# Substitutions in a minibinder against a Bacillales Fic family protein

The binder covers a largely hydrophobic surface on a Fic family protein from Bacillales, formed by neighboring helices and the loops beside them.

Target sequence: QYVLKLPSDTTFNLMTACKINSFISYNESLEWGVLRTGNVGIHGVDYTPTIPIESEVVSTLNAIRYSEGSLTYKALKYMYYAMRTQLFWDGNKRTAIVSANAIMMLNGLGIVNISEQQLEHWNQLLSEFYETNNDEKIIQWTYDNCVHGIDY

Starting binder, 64 residues in three helices: MISEEELEEAAEEFADFLEEASKLDFEEALELFVEEMSRLMKNPGYSEILLRAVDEYARRKFKR

At the start, binder helix 2 lies across target I20, F23, V98, M105 and L106, while helix 3 follows the loops bearing target I111, N113, H148 and I150. All structures and effects on binding are computed estimates that have not been tested by experiment. Each variant is made from the running best, initially the starting binder, and compared with it.

## A11V, F26R, M37Y and Y57F

Binder F26 and M37, both in helix 2, rest on target L106 and V98 respectively. A11 in helix 1 and Y57 in helix 3 have no stable target contacts. The predicted verdict is a loss, and the variant is dropped. The model cannot place it reliably on the target, so there are no new contacts to read and no single substitution can be blamed.

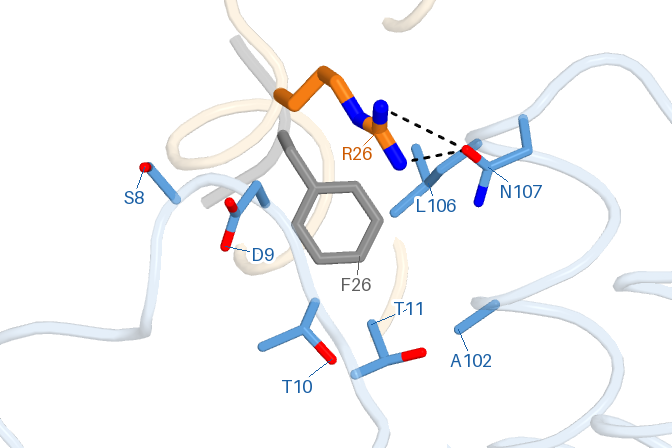
F26R near target S8, T10, T11 and L106, with the old side chain in gray, the new one in orange and target residues in blue. In every panel, a dashed line is a polar contact in that particular model; the text goes by what most predictions agree on, which may be fewer bonds.

## E27R, F33L, S38A and S47R

In binder helix 2, F33 spans target N101, A102, M105 and L106, S38 grazes target I24, and E27 has no lasting contact. S47 in helix 3 hydrogen-bonds to target N113. The computed outcome for engagement of the target is a loss, and the starting binder stays. No dependable binding mode emerges. Leucine may cover the helical patch less fully than an aromatic ring, but the substitutions cannot be separated.

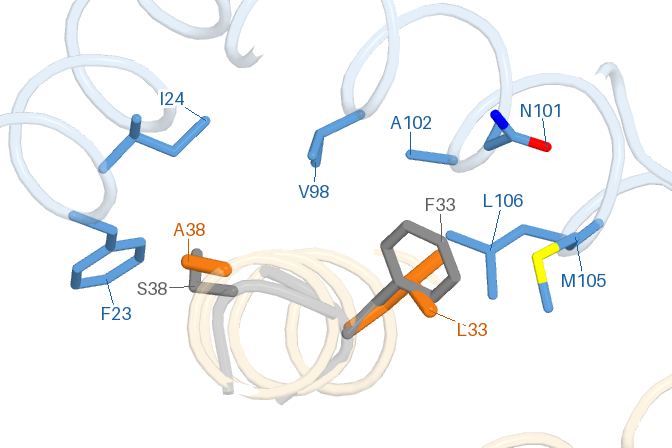
F33L and S38A with target F23, I24, V98, N101, A102, M105 and L106.

## L18F, L30V, E31R and F33Q

Binder L18 in helix 1 touches target M105. In helix 2, L30 meets target L106, E31 forms a salt bridge with target K19, and F33 covers the patch around target A102. The binder's predicted grip is loosened, and the variant is discarded. Its position on the target is uncertain. A positive charge facing a lysine and a polar amide on a hydrophobic patch are both plausible causes.

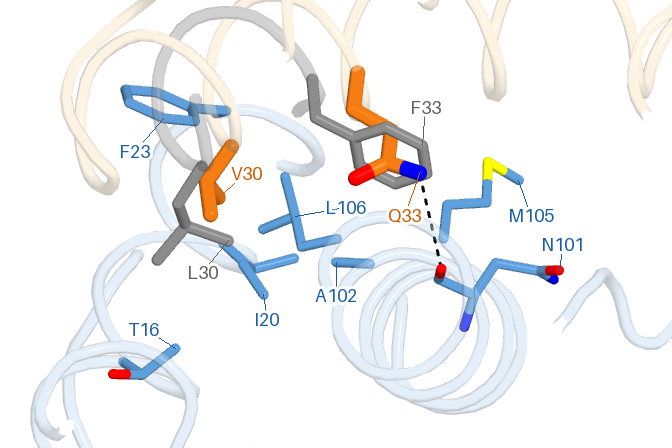
F33Q and L30V with target T16, I20, F23, A102, M105 and L106.

## E31Q, S38E, L50E and V54L

Binder E31 pairs with target K19, and S38 brushes target I24. In helix 3, L50 and V54 both lean on target I111. Against the running best, the variant is predicted to be worse and is not kept. It has no well-defined placement. It removes the charge that pairs with the lysine and puts acids beside two isoleucines, any of which could contribute.

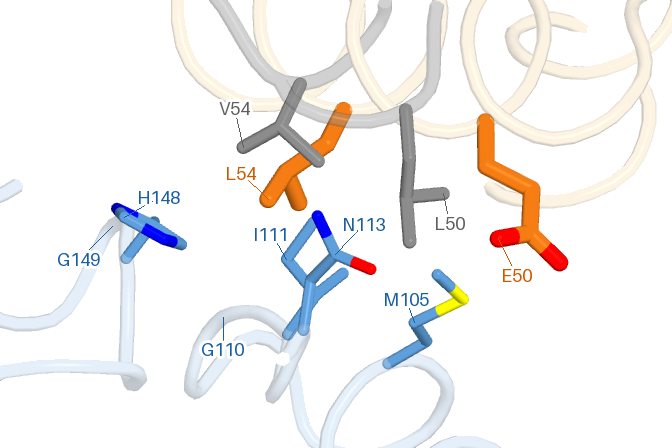
V54L and L50E with target M105, G110, I111, N113 and H148.

## L18D

Binder L18 supplies the only helix 1 contact, against target M105. Predicted binding after L18D is weaker, so leucine stays. This substitution alone leaves the model unable to settle on a complex. Aspartate is short, charged and costly to bury, so it probably suits the methionine poorly, and it may also disturb the packing of the binder's own helices.

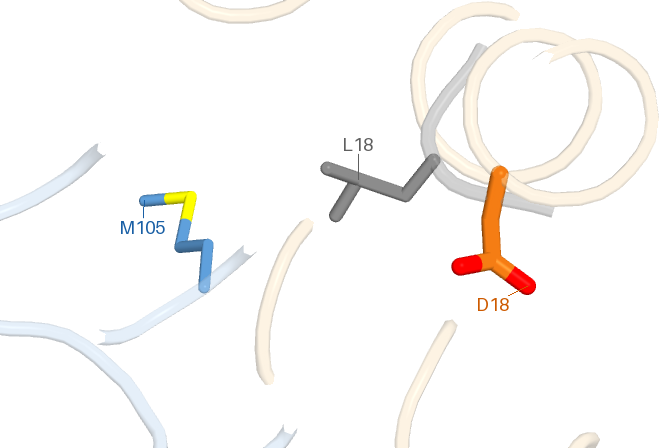
L18D beside target M105, with the variant overlaid on the earlier design's pose.

## V34A

Binder V34, midway along helix 2, sits against target I20 and F23. With V34A, the modeled complex seems about as tightly bound, and the running best is unchanged. Alanine reaches both of the same residues, and binder L30 picks up target T16. A methyl group is apparently enough here, which suggests that the helix runs close to the target.

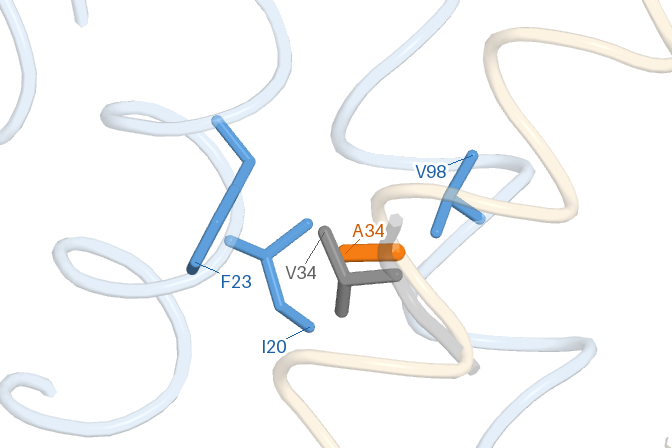
V34A with target I20, F23 and V98.

## V34F

The same valine, against target I20 and F23, becomes a phenylalanine. The predicted verdict is a loss, and valine is retained. No reliable arrangement of the two chains is found. Since alanine and valine both fit, the likely problem is size: a ring may hold helix 2 away from the surface.

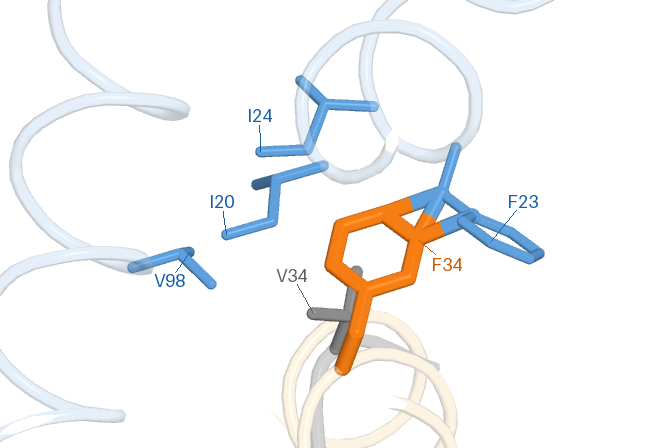
V34F with target I20, F23, I24 and V98.

## S47E

Binder S47, early in helix 3, hydrogen-bonds to target N113. The computed outcome for engagement is essentially no change, and serine stays. Glutamate only skims N113. Binder L30 trades target L106 for T16 and I20, binder V54 gains target G110, and binder M41 loses target R94. The serine's hydrogen bond thus seems dispensable, or is offset by this repacking.

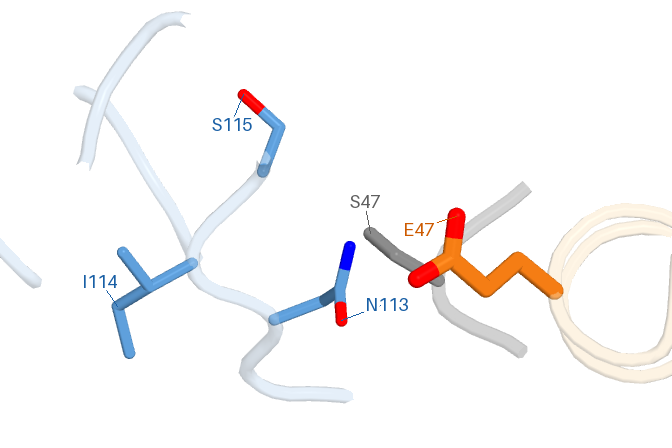
S47E with target N113, I114 and S115.

## L18V, A29E, L30H and S47W

Binder L18 touches target M105, A29 and L30 in helix 2 both touch target L106, and S47 bonds to target N113. The expected grip on the target is loosened, and the variant is set aside. The model offers no trustworthy placement. Two polar side chains beside L106 could spoil hydrophobic packing, though the shorter valine or bulky tryptophan could also be responsible.

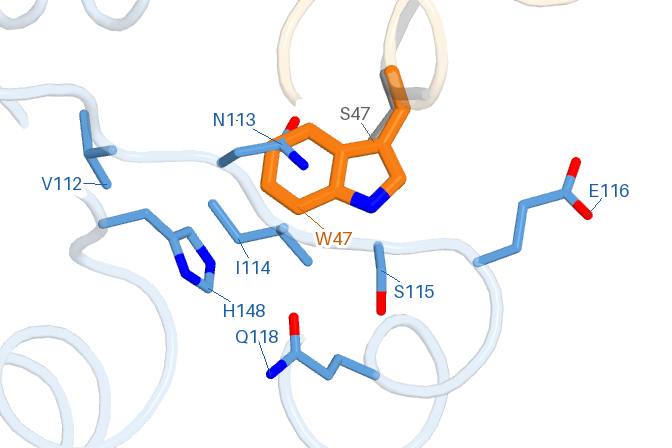
S47W near target N113, I114, S115 and H148, with the variant overlaid on the earlier design's pose.

## A58K

Binder A58, late in helix 3, rests on target I150. Compared with the running best, A58K is predicted to be better and is carried forward. Lysine keeps the I150 contact and adds a hydrogen bond to the backbone of target G149. Its two-part chemistry probably suits this loop, with a hydrocarbon stem for the isoleucine and an amino group for a backbone carbonyl.

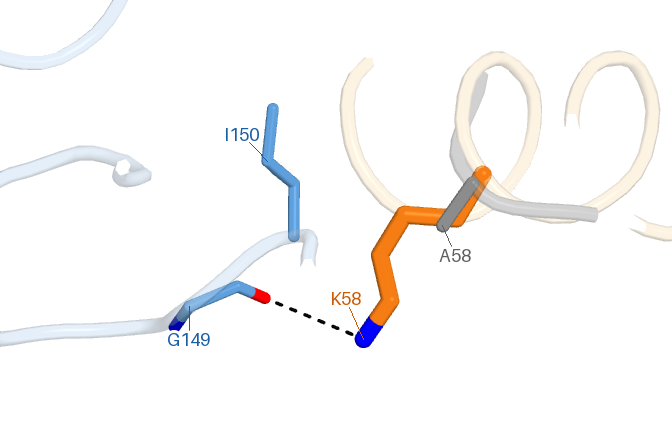
A58K with target G149 and I150.

## S38T

In the running best, binder S38 in helix 2 lies just within reach of target F23, I24 and V98. Predicted binding after S38T is about the same, and the substitution is not adopted. Threonine makes firmer contact with I24, and binder V34 gains target V98. The extra methyl group fits but seems to bury too little surface to matter.

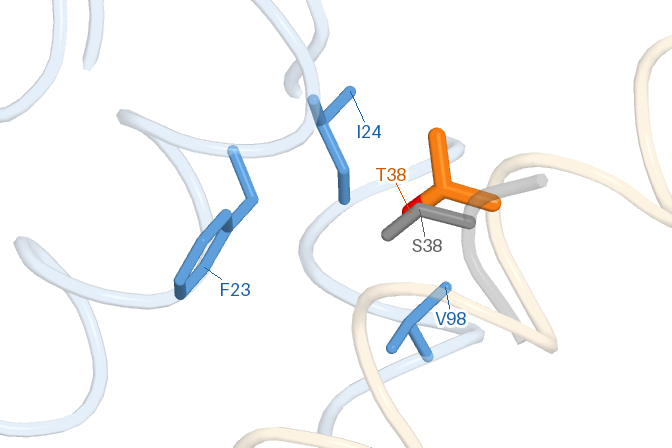
S38T with target F23, I24 and V98.

## V54F

Binder V54 in helix 3 touches only target I111. With V54F, the modeled complex seems more tightly bound, and this becomes the running best. The ring reaches target M105, G110, I111, H148, G149 and I150, although binder F33 loses target L106. Phenylalanine appears to fill a hollow between the helix and the two loops that valine leaves mostly empty. Unlike binder position 34, this site seems to have room for a ring.

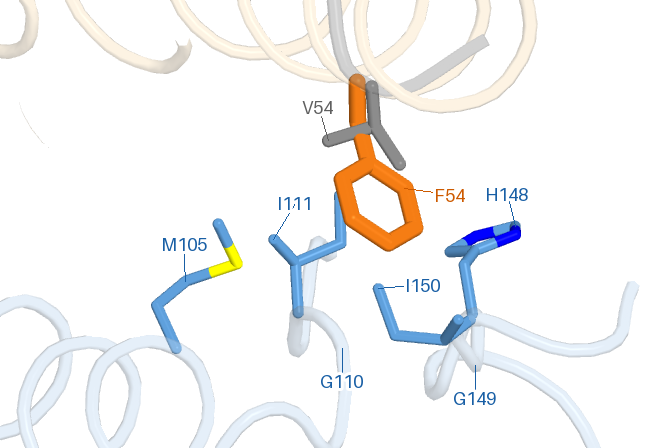
V54F with target M105, G110, I111, H148, G149 and I150.

## L51T

Binder L51 in helix 3 lies against target H148. The predicted verdict is a loss, so leucine stays. Threonine gives up H148 for a hydrogen bond to target N113, which binder L50 now also touches. Farther along, binder K58 loses its bond to the target G149 backbone and binder F62 leaves target I150. The new polar contact apparently fails to repay the lost packing and a looser end of helix 3.

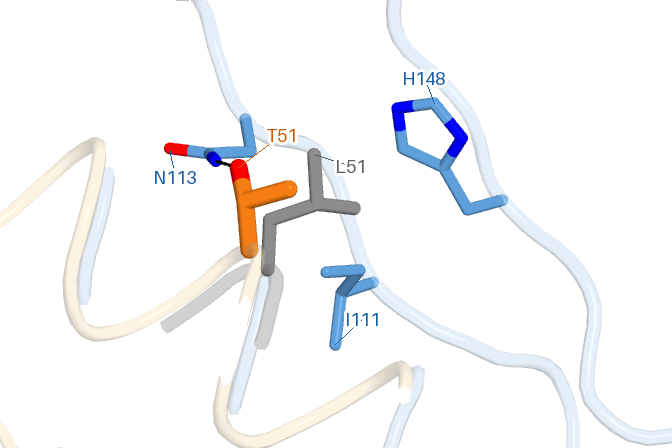
L51T with target I111, N113 and H148.

## S22D, E31P, E35D and L50P

Binder S22 in helix 1 has no regular target contact. In helix 2, E31 pairs with target K19 and E35 lies on target F23, while L50 in helix 3 meets target I111. The computed outcome for engagement is a large loss, and the variant is rejected.

Binder P31 touches target F23 but forms no salt bridge, D22 and D35 make no lasting contact, and P50 only grazes target M105 and I111. Binder S47 loses its backbone hydrogen bond to target N113 and binder F54 loses target H148, though binder A29 and F33 gain target L106. Proline lacks the amide hydrogen that a helix needs, so distortion of both binding helices is a likely cause, although neither proline is tested alone.

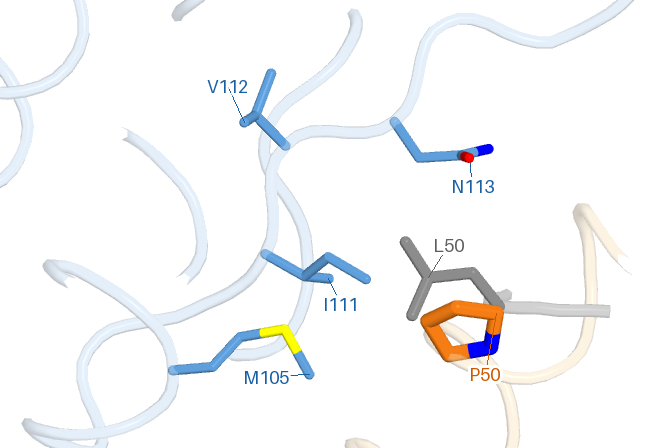
L50P with target M105, I111, V112 and N113.

## F26R

In the running best, binder F26 at the start of helix 2 contacts target L6, T10 and T11. The binder's predicted grip is tightened, and F26R is carried forward. Arginine keeps only L6, while binder S38 gains target I24 and binder L50 gains target N113. These contacts do not clearly explain the gain, though a flexible, charged side chain may suit the edge of the interface. F26R also appears in the first variant, which shows that a losing combination can contain a substitution that helps in another setting.

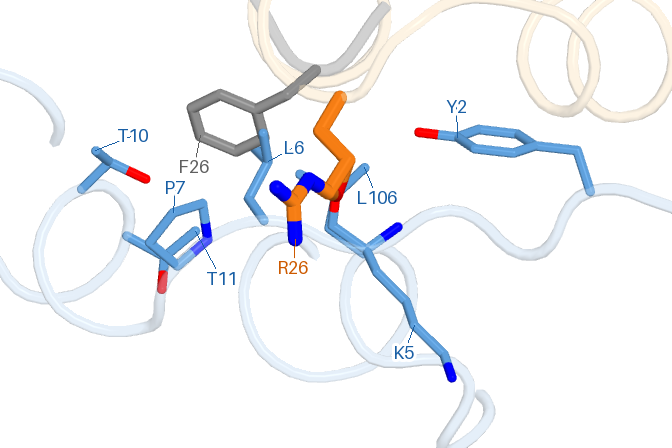
F26R with target K5, L6, T10, T11 and L106.

## F17V, A21V, Y46G and K63A

Binder F17 and A21 in helix 1 and K63 in the tail have no persistent target contacts. Y46 in helix 3 lightly touches target I97, N113 and I114. Against the running best, the variant is predicted to be better, and all four substitutions are kept.

None of the new residues holds a target contact. Elsewhere, binder E31 recovers its salt bridge with target K19, binder F33 returns to target L106, and binder S47 hydrogen-bonds to target N113. Binder M41 loses target R94 and I97. The benefit is probably indirect, through how the helices settle, and cannot be credited to one substitution.

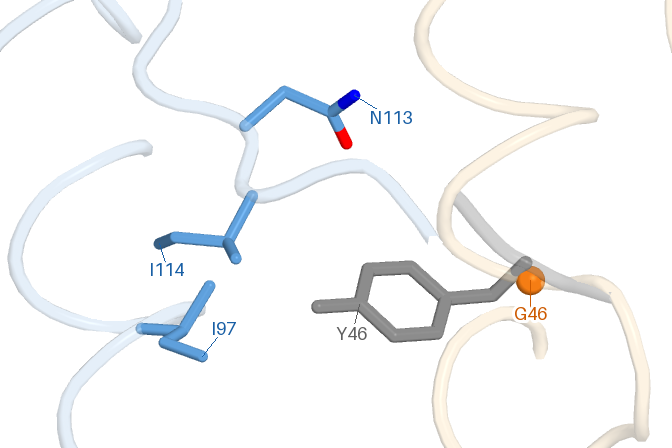
Y46G with target I97, N113 and I114.

## E31D

Binder E31 in helix 2 forms the salt bridge with target K19. Predicted binding after E31D is about the same, and glutamate stays. The shorter aspartate keeps the bridge, while binder R26 gains one with target D9 and binder L30 gains target T10. Either acid seems able to reach the flexible lysine.

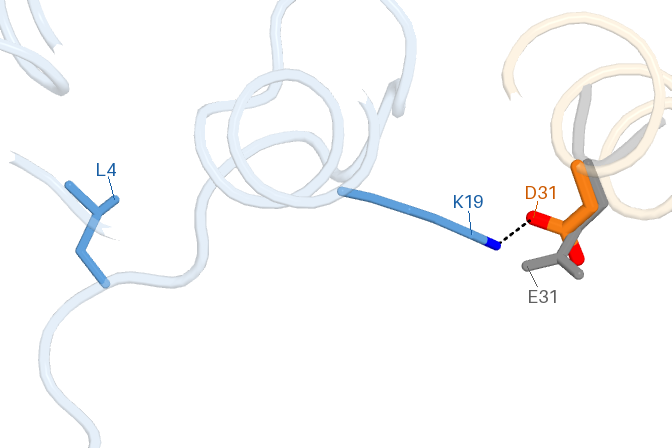
E31D with target L4 and K19.

## The final design

The best design overall carries F17V, A21V, F26R, Y46G, V54F, A58K and K63A. It is predicted to bind far better than the starting binder, and its interface is modeled with confidence.

Final sequence: MISEEELEEAAEEFADVLEEVSKLDREEALELFVEEMSRLMKNPGGSEILLRAFDEYKRRKFAR

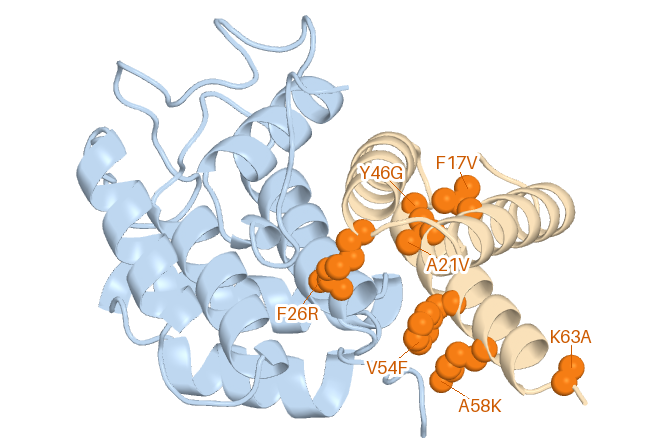
The whole final complex, with the target in pale blue, the binder in pale orange and side chains that differ from the start as orange spheres.

## What this target wants from a binder

The predictions favor a hydrophobic core with polar contacts at its edges. On binder helix 2, F33 covers target N101, A102, M105 and L106, flanked by L30 on target L106 and M37 and M41 on target V98, though none of these is varied alone. Binder position 34 needs a small side chain against target I20 and F23, and position 38 accepts serine or threonine. Either acid at position 31 pairs with target K19. Arginine is favored at position 26, and in the final model it hydrogen-bonds to target N107 and the backbones of target S8 and L106.

On binder helix 3, the models favor phenylalanine at 54 among target M105, I111 and I150, leucine at 51 against target H148, and lysine at 58 reaching the target G149 backbone. Binder L50 adds hydrophobic contact with target I111, while position 47 tolerates serine or glutamate near target N113.

The predictions argue against a bulky ring at binder position 34, aspartate at 18 and threonine at 51. Less directly, they also disfavor prolines within the binding helices and polar replacements across the hydrophobic core.